# Designing a nanobody against a cold shock domain-containing protein

The target is a cold shock domain-containing protein from Chloroflexota.

Target sequence: MKTAVSSTTDTAEKDLSFTPPATIQIDPQTGKYLGRMKWFNSRKGYGFIMRGGGEEIFFHKSNTLVDPEQLQEGQWVLYDVEETNKGPEATDVEPYEGDTSLLE

Starting nanobody, numbered sequentially along the chain: QVQLQESGGGLVQAGGSLRLSCAASGNTSNIYEMGWYRQAPGKEREFVASIFDYGDKDYADSVKGRFTISRDNAKNTVYLQMNSLKPEDTAVYYCAVLDINRGITITPKDYWGQGTQVTVSS

Structure prediction before any mutation:
Amino acid sequence: MKTAVSSTTDTAEKDLSFTPPATIQIDPQTGKYLGRMKWFNSRKGYGFIMRGGGEEIFFHKSNTLVDPEQLQEGQWVLYDVEETNKGPEATDVEPYEGDTSLLE
Amino acid sequence: QVQLQESGGGLVQAGGSLRLSCAASGNTSNIYEMGWYRQAPGKEREFVASIFDYGDKDYADSVKGRFTISRDNAKNTVYLQMNSLKPEDTAVYYCAVLDINRGITITPKDYWGQGTQVTVSS
Repeated sequence: MKTAVSSTTDTAEKDLSFTPPATIQIDPQTGKYLGRMKWFNSRKGYGFIMRGGGEEIFFHKSNTLVDPEQLQEGQWVLYDVEETNKGPEATDVEPYEGDTSLLE
Repeated sequence: QVQLQESGGGLVQAGGSLRLSCAASGNTSNIYEMGWYRQAPGKEREFVASIFDYGDKDYADSVKGRFTISRDNAKNTVYLQMNSLKPEDTAVYYCAVLDINRGITITPKDYWGQGTQVTVSS
């Protein structure tokens, strides 16, 4: 029914209040990847998305399609992946508005 | 690992200027933010200024207009130009670096210098 809400923190690696995605999944309607917001640091302008399978991806606030303050911990999001000289980075990050009951 | 070496602290009269330097060495390829914090006796460490990999700069309200942060990317060195110094600027100034390794598991890590004393006499 109702899941526990956890506060956003600057400390990574804490126990999560939600289930990380089991696998890396793609939304068939958009072709974008699915993931769950881990957290966003508003002062420093970056955050992480949990992709699935234990993988995470970095995003910068300049690469979101919405105000990143609107992205809540545990929220399902859509994103693309861009390879950079510092590694992979999520781009075009936006809320997933579809049915999450089928997502793993 | 990232190692930090601060320099440029000292004693200066109120209204004077100082320029702090912090050179980063070691594995510097994943540095996201370089900046300065300070701690006065009996107070908690507080943010002063930072410069980000994306080019943005940030300043505490108490230093805006007086302090300027800059970076020499070739030397992995950040500078803090402190003008119009006041006695309340007296503190140990610490260089800080945020490293973000963007691998399969992302690992952000803070590195701190040992600090340099700035004393502003009235």

Nothing here is measured: every structure and every effect on binding is a computed prediction.

## Step 1: I104Q and I106K

Do I104Q and I106K, in the binder's CDR3 loop, push affinity up or down from the starting baseline?

Result: Up, by prediction, and this variant becomes the baseline. Ile104 lies against target Glu55 and pairs backbones with Glu56, while Ile106 rests on target Phe48, Glu56, Ile57 and Phe58. Their polar replacements do less: Gln104 has no lasting partner, and Lys106 only grazes target Phe48. These contacts do not explain the gain.

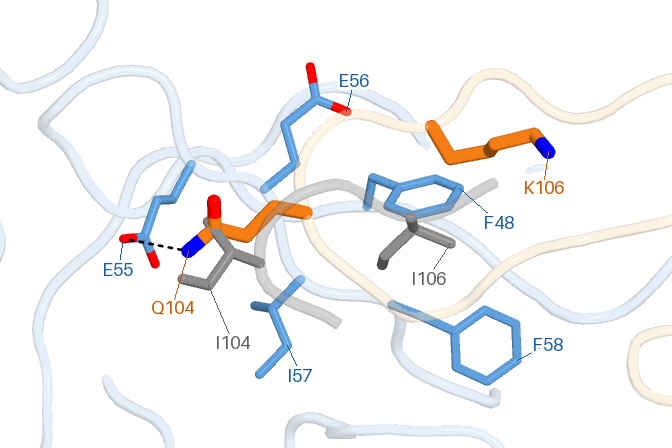
I106K and I104Q, with old side chains gray, new ones orange, and target Phe48, Glu55, Glu56, Ile57 and Phe58 blue. The close-ups each come from a single predicted structure, whose polar contacts are dashed; only those that persist from model to model count as bonds in the text.

## Step 2: K106P and P108I

A colleague expects K106P and P108I, both in CDR3, to weaken binding. Do you agree?

Result: No, predicted binding strengthens, and both mutations join the baseline. Pro106 settles against target Phe48 and Glu56, and position 108 trades target Tyr46 for Trp39 and Phe48. Binder Gln104 recovers the backbone pairing with target Glu56, though binder Ile100 and Arg102 lose some packing. Nonpolar side chains plausibly suit this aromatic patch, but neither mutation can claim the credit alone.

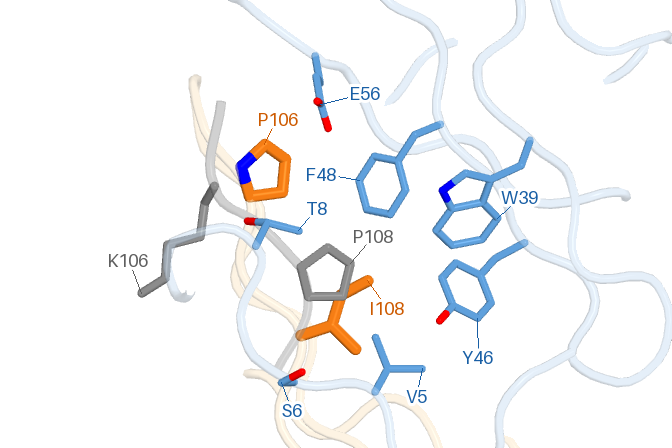
P108I and K106P near target Trp39, Tyr46, Phe48 and Glu56.

## Step 3: T28I and F52D

True or false: T28I in CDR1 with F52D in CDR2 favors binding.

Result: False; predicted binding is about the same, and the baseline stays. Position 28 has no regular partner either way. Phe52 leans on target Lys44, whereas Asp52 hydrogen-bonds to target His60. Binder Tyr32 makes a similar exchange, so gains and losses may cancel.

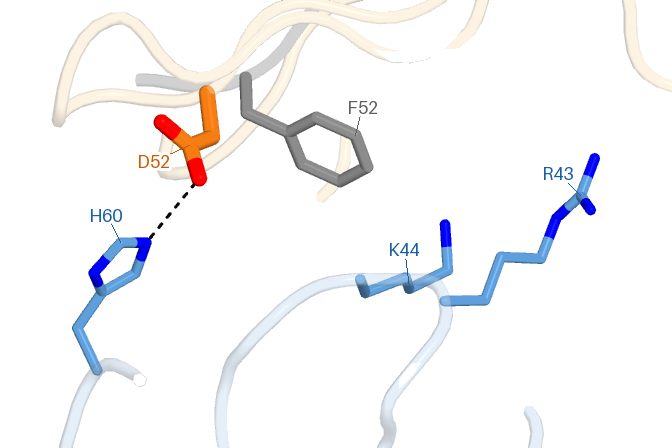
F52D beside target Arg43, Lys44 and His60.

## Step 4: S29F and D53S

Should we worry that S29F in CDR1 and D53S in CDR2 might wreck binding?

Result: Yes, binding is predicted to worsen greatly. In the baseline, Ser29 brushes target Lys86 and Asp53 forms a salt bridge with it. The variant cannot be placed reliably, so this step cannot separate added bulk from lost charge.

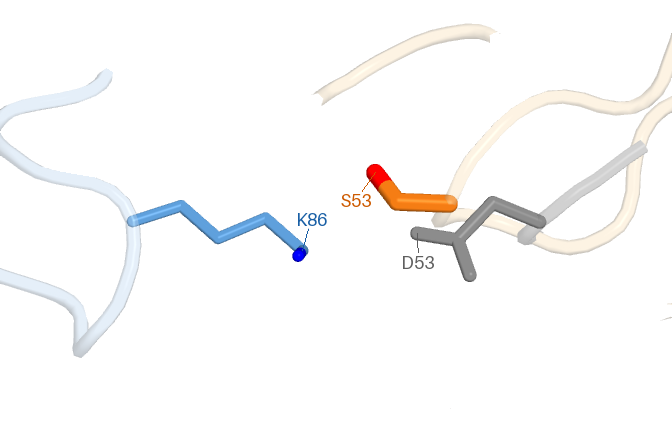
D53S beside target Lys86.

## Step 5: N101D and T107S

Which way do the CDR3 mutations N101D and T107S move affinity?

Result: Down, in the prediction. Position 101 holds no target residue before or after, and Ser107 gives up only threonine's faint touch on target Thr8 and Thr9. Such small changes leave the decline unexplained.

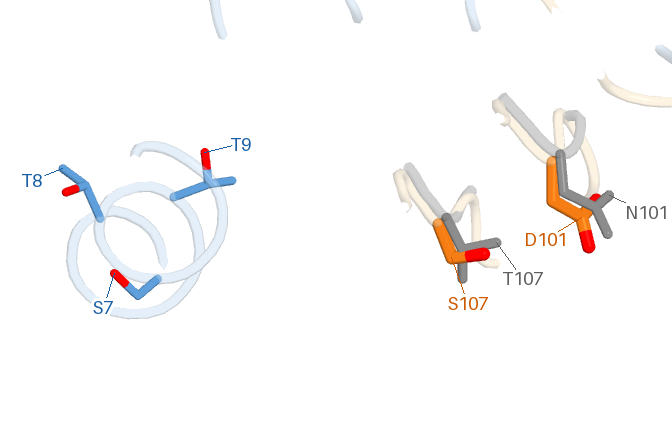
T107S and N101D with target Ser7, Thr8 and Thr9.

## Step 6: S29F and T107S

Is my colleague right that S29F with T107S binds more poorly than the baseline?

Result: Yes, far more poorly, as modelled. The original Ser29 only skims target Lys86, as Thr107 does target Thr8 and Thr9, and the variant has no trustworthy placement. Step 4 shares both S29F and a large loss, casting suspicion on the bulky ring.

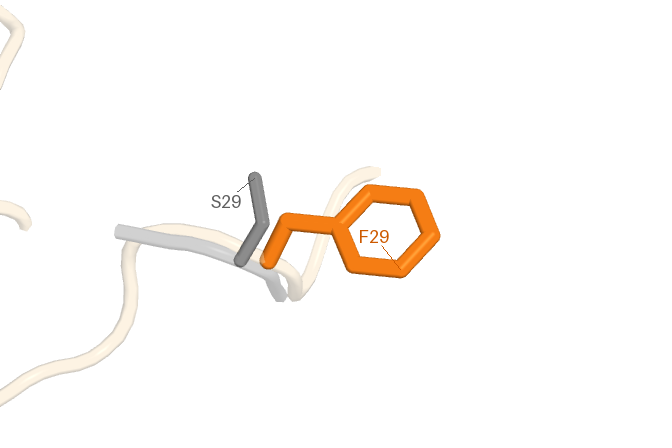
S29F laid onto the baseline pose, with no target residue near enough to draw.

## Step 7: S29V and I100P

True or false: S29V in CDR1 with I100P in CDR3 improves on the baseline.

Result: False; predicted binding falls sharply, and the variant's position is uncertain. Ile100 normally sits against target Tyr46 and Phe58. Proline could spoil that fit or bend the loop, while branched valine may fit poorly at position 29. Either could be responsible.

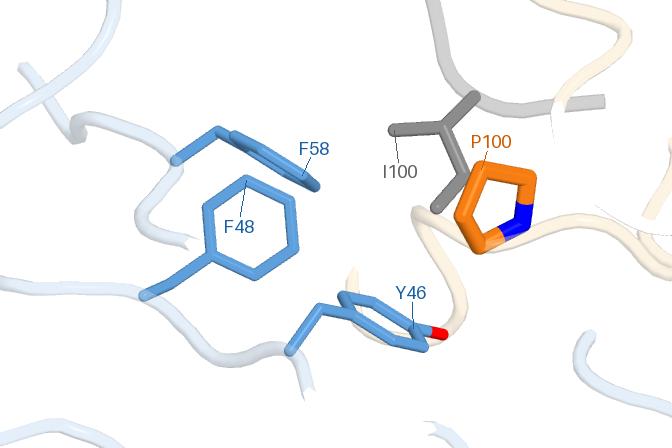
I100P laid onto the baseline pose, near target Tyr46, Phe48 and Phe58.

## Step 8: D53S and T107S

Is there reason to fear combining D53S with T107S?

Result: No, predicted binding seems unaffected, and the baseline stands. The salt bridge from position 53 to target Lys86 dwindles to a light touch, and position 107 leaves target Thr8 and Thr9. Tolerance of this pair points toward S29F in steps 4 and 6, and more tentatively toward N101D in step 5.

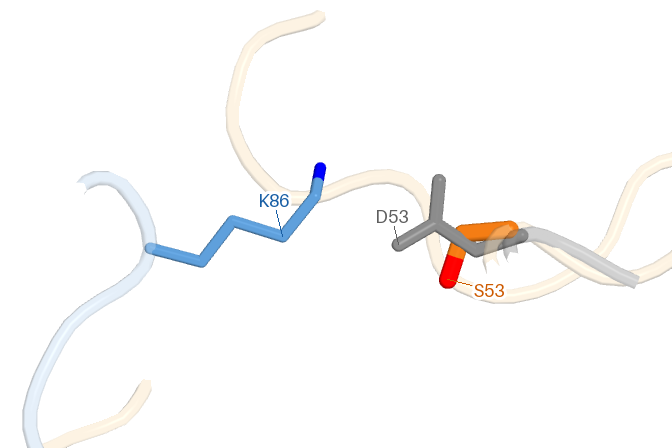
D53S next to target Lys86.

## Step 9: S29F and I31M

Would you expect S29F and I31M, both in CDR1, to raise or lower affinity?

Result: They lower predicted affinity by a wide margin, leaving no dependable structure. Ile31 hydrogen-bonds to target Lys86 through its backbone, which methionine could in principle also do. Phe29 is again the likelier cause, perhaps by distorting the loop, since Ser29 hardly meets the target.

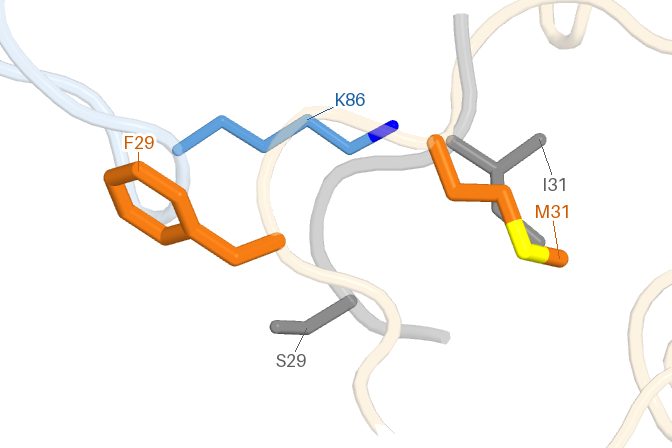
S29F and I31M laid onto the baseline pose, near target Lys86.

## Step 10: E33T and P106I

My colleague thinks E33T in CDR1 with P106I in CDR3 loosens binding. Is that so?

Result: Yes, the predicted loss is large. Glu33 forms a salt bridge with target Lys44, which neutral threonine cannot reproduce, and Pro106 rests on target Phe48 and Glu56. With no credible arrangement for the variant, either change could matter.

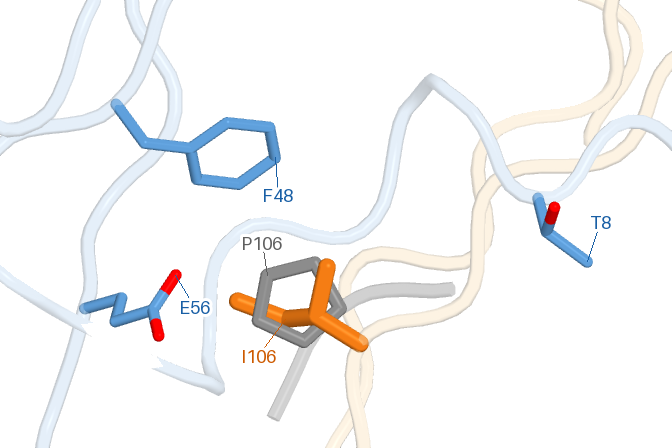
P106I near target Thr8, Phe48 and Glu56.

## Step 11: E33W and S50E

True or false: E33W together with S50E, in CDR2, helps binding.

Result: False; computed binding is much weaker. Trp33 lies against target Lys44 without the salt bridge, while Glu50, replacing an unengaged serine, pairs with target Arg43 and Lys44. The binder shifts, and its Leu98 loses contact with that lysine. An acid at position 50 apparently cannot make up for the change at 33, or does harm itself.

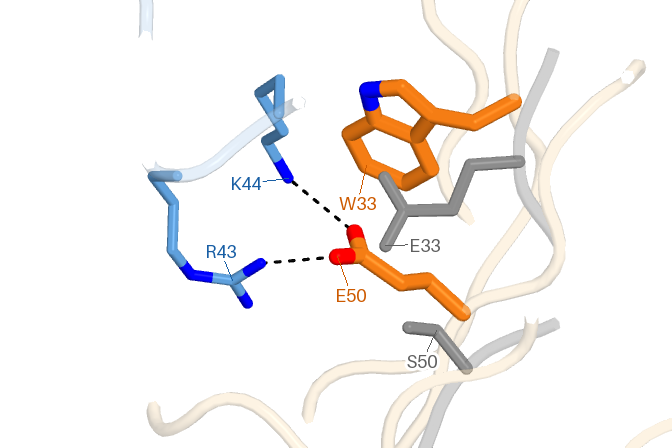
E33W and S50E beside target Arg43 and Lys44.

## Step 12: R102A and I108Y

Should R102A and I108Y, both in CDR3, make us nervous?

Result: Yes, binding is predicted to suffer badly, with no reliable complex to inspect. Arg102 stretches along target Phe58, Lys86 and Gly87 and forms a salt bridge with Glu89. Alanine offers neither that reach nor that charge. Tyrosine might also crowd target Trp39 and Phe48, where Ile108 fits.

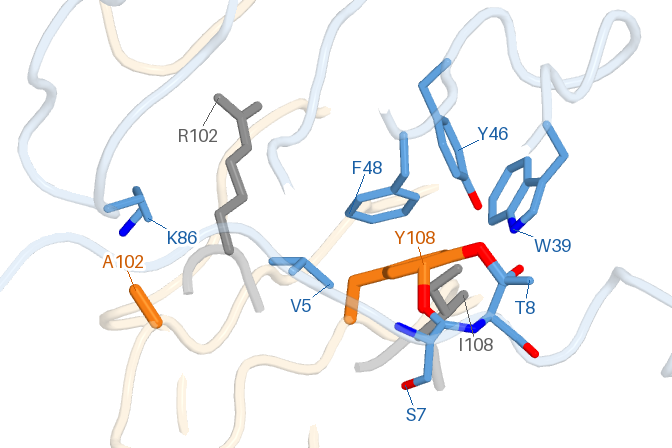
I108Y and R102A with target Trp39, Tyr46, Phe48 and Lys86.

## Step 13: S50F and I100F

Does affinity rise or fall with S50F in CDR2 and I100F in CDR3?

Result: It falls steeply in the prediction, and the new contacts are uncertain. A ring may be too large for Ile100's place against target Tyr46 and Phe58. Ser50 has no stable target partner, but there may be little room around it too.

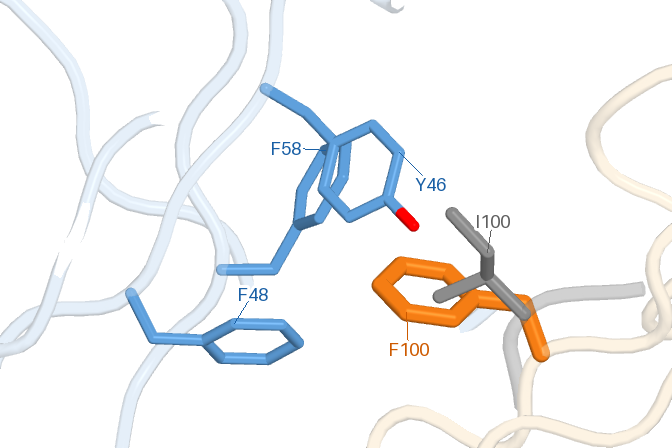
I100F near target Tyr46, Phe48 and Phe58.

## Step 14: Q104R and P106I

Does the CDR3 pair Q104R and P106I bind less well, as my colleague suspects?

Result: No, predicted binding is comparable, and the baseline is kept. The binder shifts, and Arg104 lacks glutamine's contacts with target Glu55 and Glu56. Ile106 covers target Phe48 and Glu56 as proline does, which makes E33T the stronger suspect in step 10.

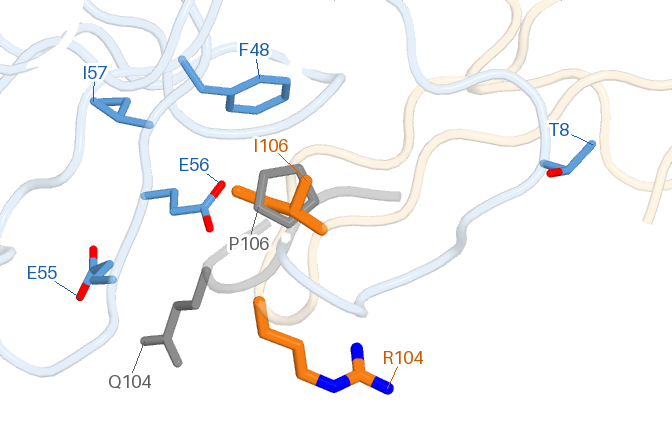
P106I and Q104R near target Phe48, Glu55, Glu56 and Ile57.

## Step 15: L98D and I108M

True or false: L98D and I108M, in CDR3, strengthen binding.

Result: False; predicted binding weakens. Asp98 keeps leucine's packing, adding a salt bridge to target Lys44 and a hydrogen bond to Tyr46. Met108 reaches target Tyr46 as well as Trp39 and Phe48. Binder Tyr54 and Asp110 gain polar contacts, but Ile31 loses its bond to target Lys86 and Tyr32 leaves target Phe58. Those losses, or the cost of stripping water from aspartate, may outweigh the gains.

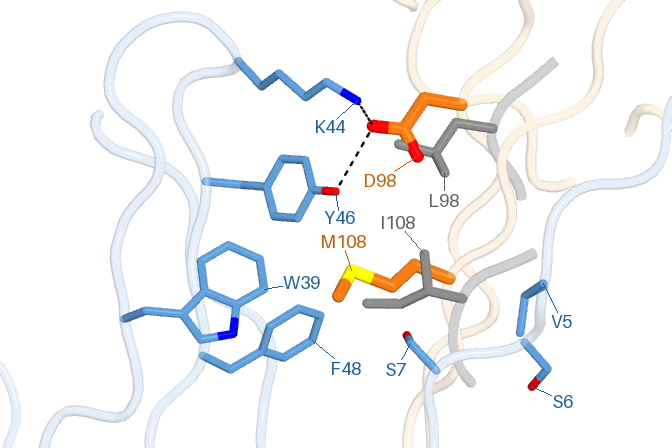
I108M and L98D with target Trp39, Lys44, Tyr46 and Phe48.

## Step 16: S50D and R102E

I worry that S50D with R102E might ruin binding. Should I?

Result: Yes, modelled binding is far worse, with no convincing placement. Replacing Arg102 with glutamate would turn attraction to target Glu89 into repulsion. Yet Asp50 may contribute: although Ser50 does not hold the target, every variant replacing it fares poorly.

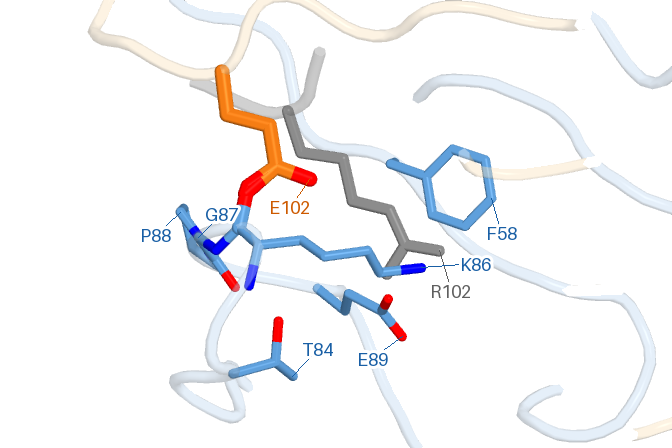
R102E among target Phe58, Thr84, Lys86, Gly87, Pro88 and Glu89.

## Step 17: F52Y and T105P

Do F52Y in CDR2 and T105P in CDR3 send affinity up or down?

Result: Up, by prediction, and both enter the baseline. Tyr52 keeps phenylalanine's contact with target Lys44, while Pro105 drops threonine's slight touch on target Gly54. Elsewhere, binder Arg102 gains hydrogen bonds to target Thr84 and the backbones of Gly87 and Pro88. Binder Gln104 loses its backbone pairing with target Glu56, and Ile108 leaves target Phe48. Proline may reshape the loop to help Arg102, but neither mutation is tested alone.

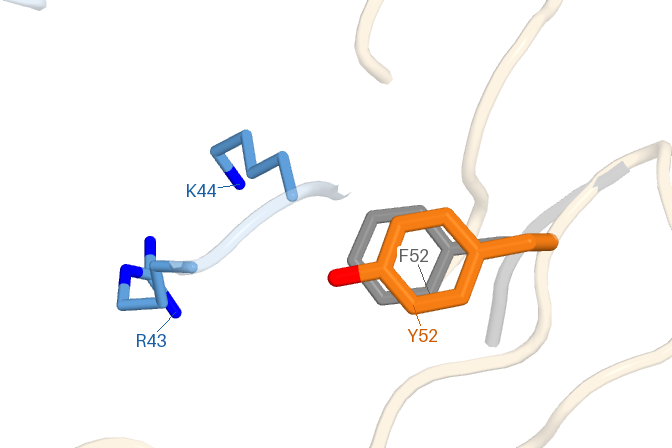
F52Y beside target Arg43 and Lys44.

## What this target wants

The best design comes from step 17. It carries F52Y, I104Q, T105P, I106P and P108I, and is predicted to bind far better than the start, with a confidently modelled interface.

Final sequence: QVQLQESGGGLVQAGGSLRLSCAASGNTSNIYEMGWYRQAPGKEREFVASIYDYGDKDYADSVKGRFTISRDNAKNTVYLQMNSLKPEDTAVYYCAVLDINRGQPPTIKDYWGQGTQVTVSS

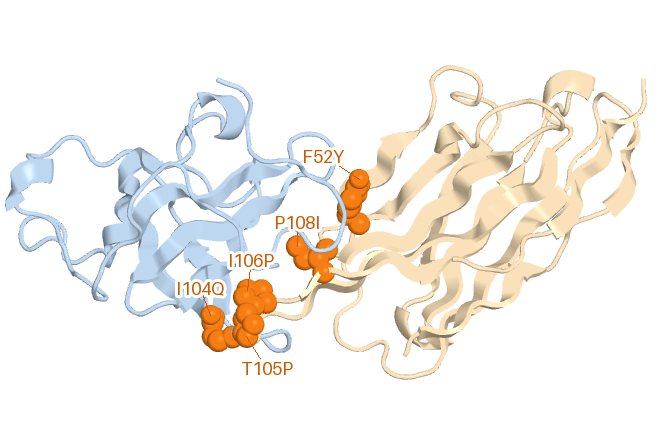
The final complex, with the target pale blue, the binder pale orange and side chains that differ from the start as orange spheres.

The predictions favor covering the target's aromatic face (Trp39, Tyr46, Phe48 and Phe58) with moderately sized nonpolar side chains: binder Leu98, Ile100, Pro106 and Ile108. Binder tyrosines 32, 52 and 54 extend this cover across target Lys44, Phe58 and His60.

They also favor matched charges, with an acid at binder position 33 facing target Lys44 and arginine at 102 facing target Glu89. Binder Asp53's salt bridge appears dispensable, and positions 52, 104 and 106 accept some variety.

Because mutations come in pairs, the warnings are inferences. The predictions favor keeping the binder's small serines at 29 and 50, avoiding proline or phenylalanine at 100, and treating acids at 98 and 101 with caution. Added contacts alone do not assure better predicted binding.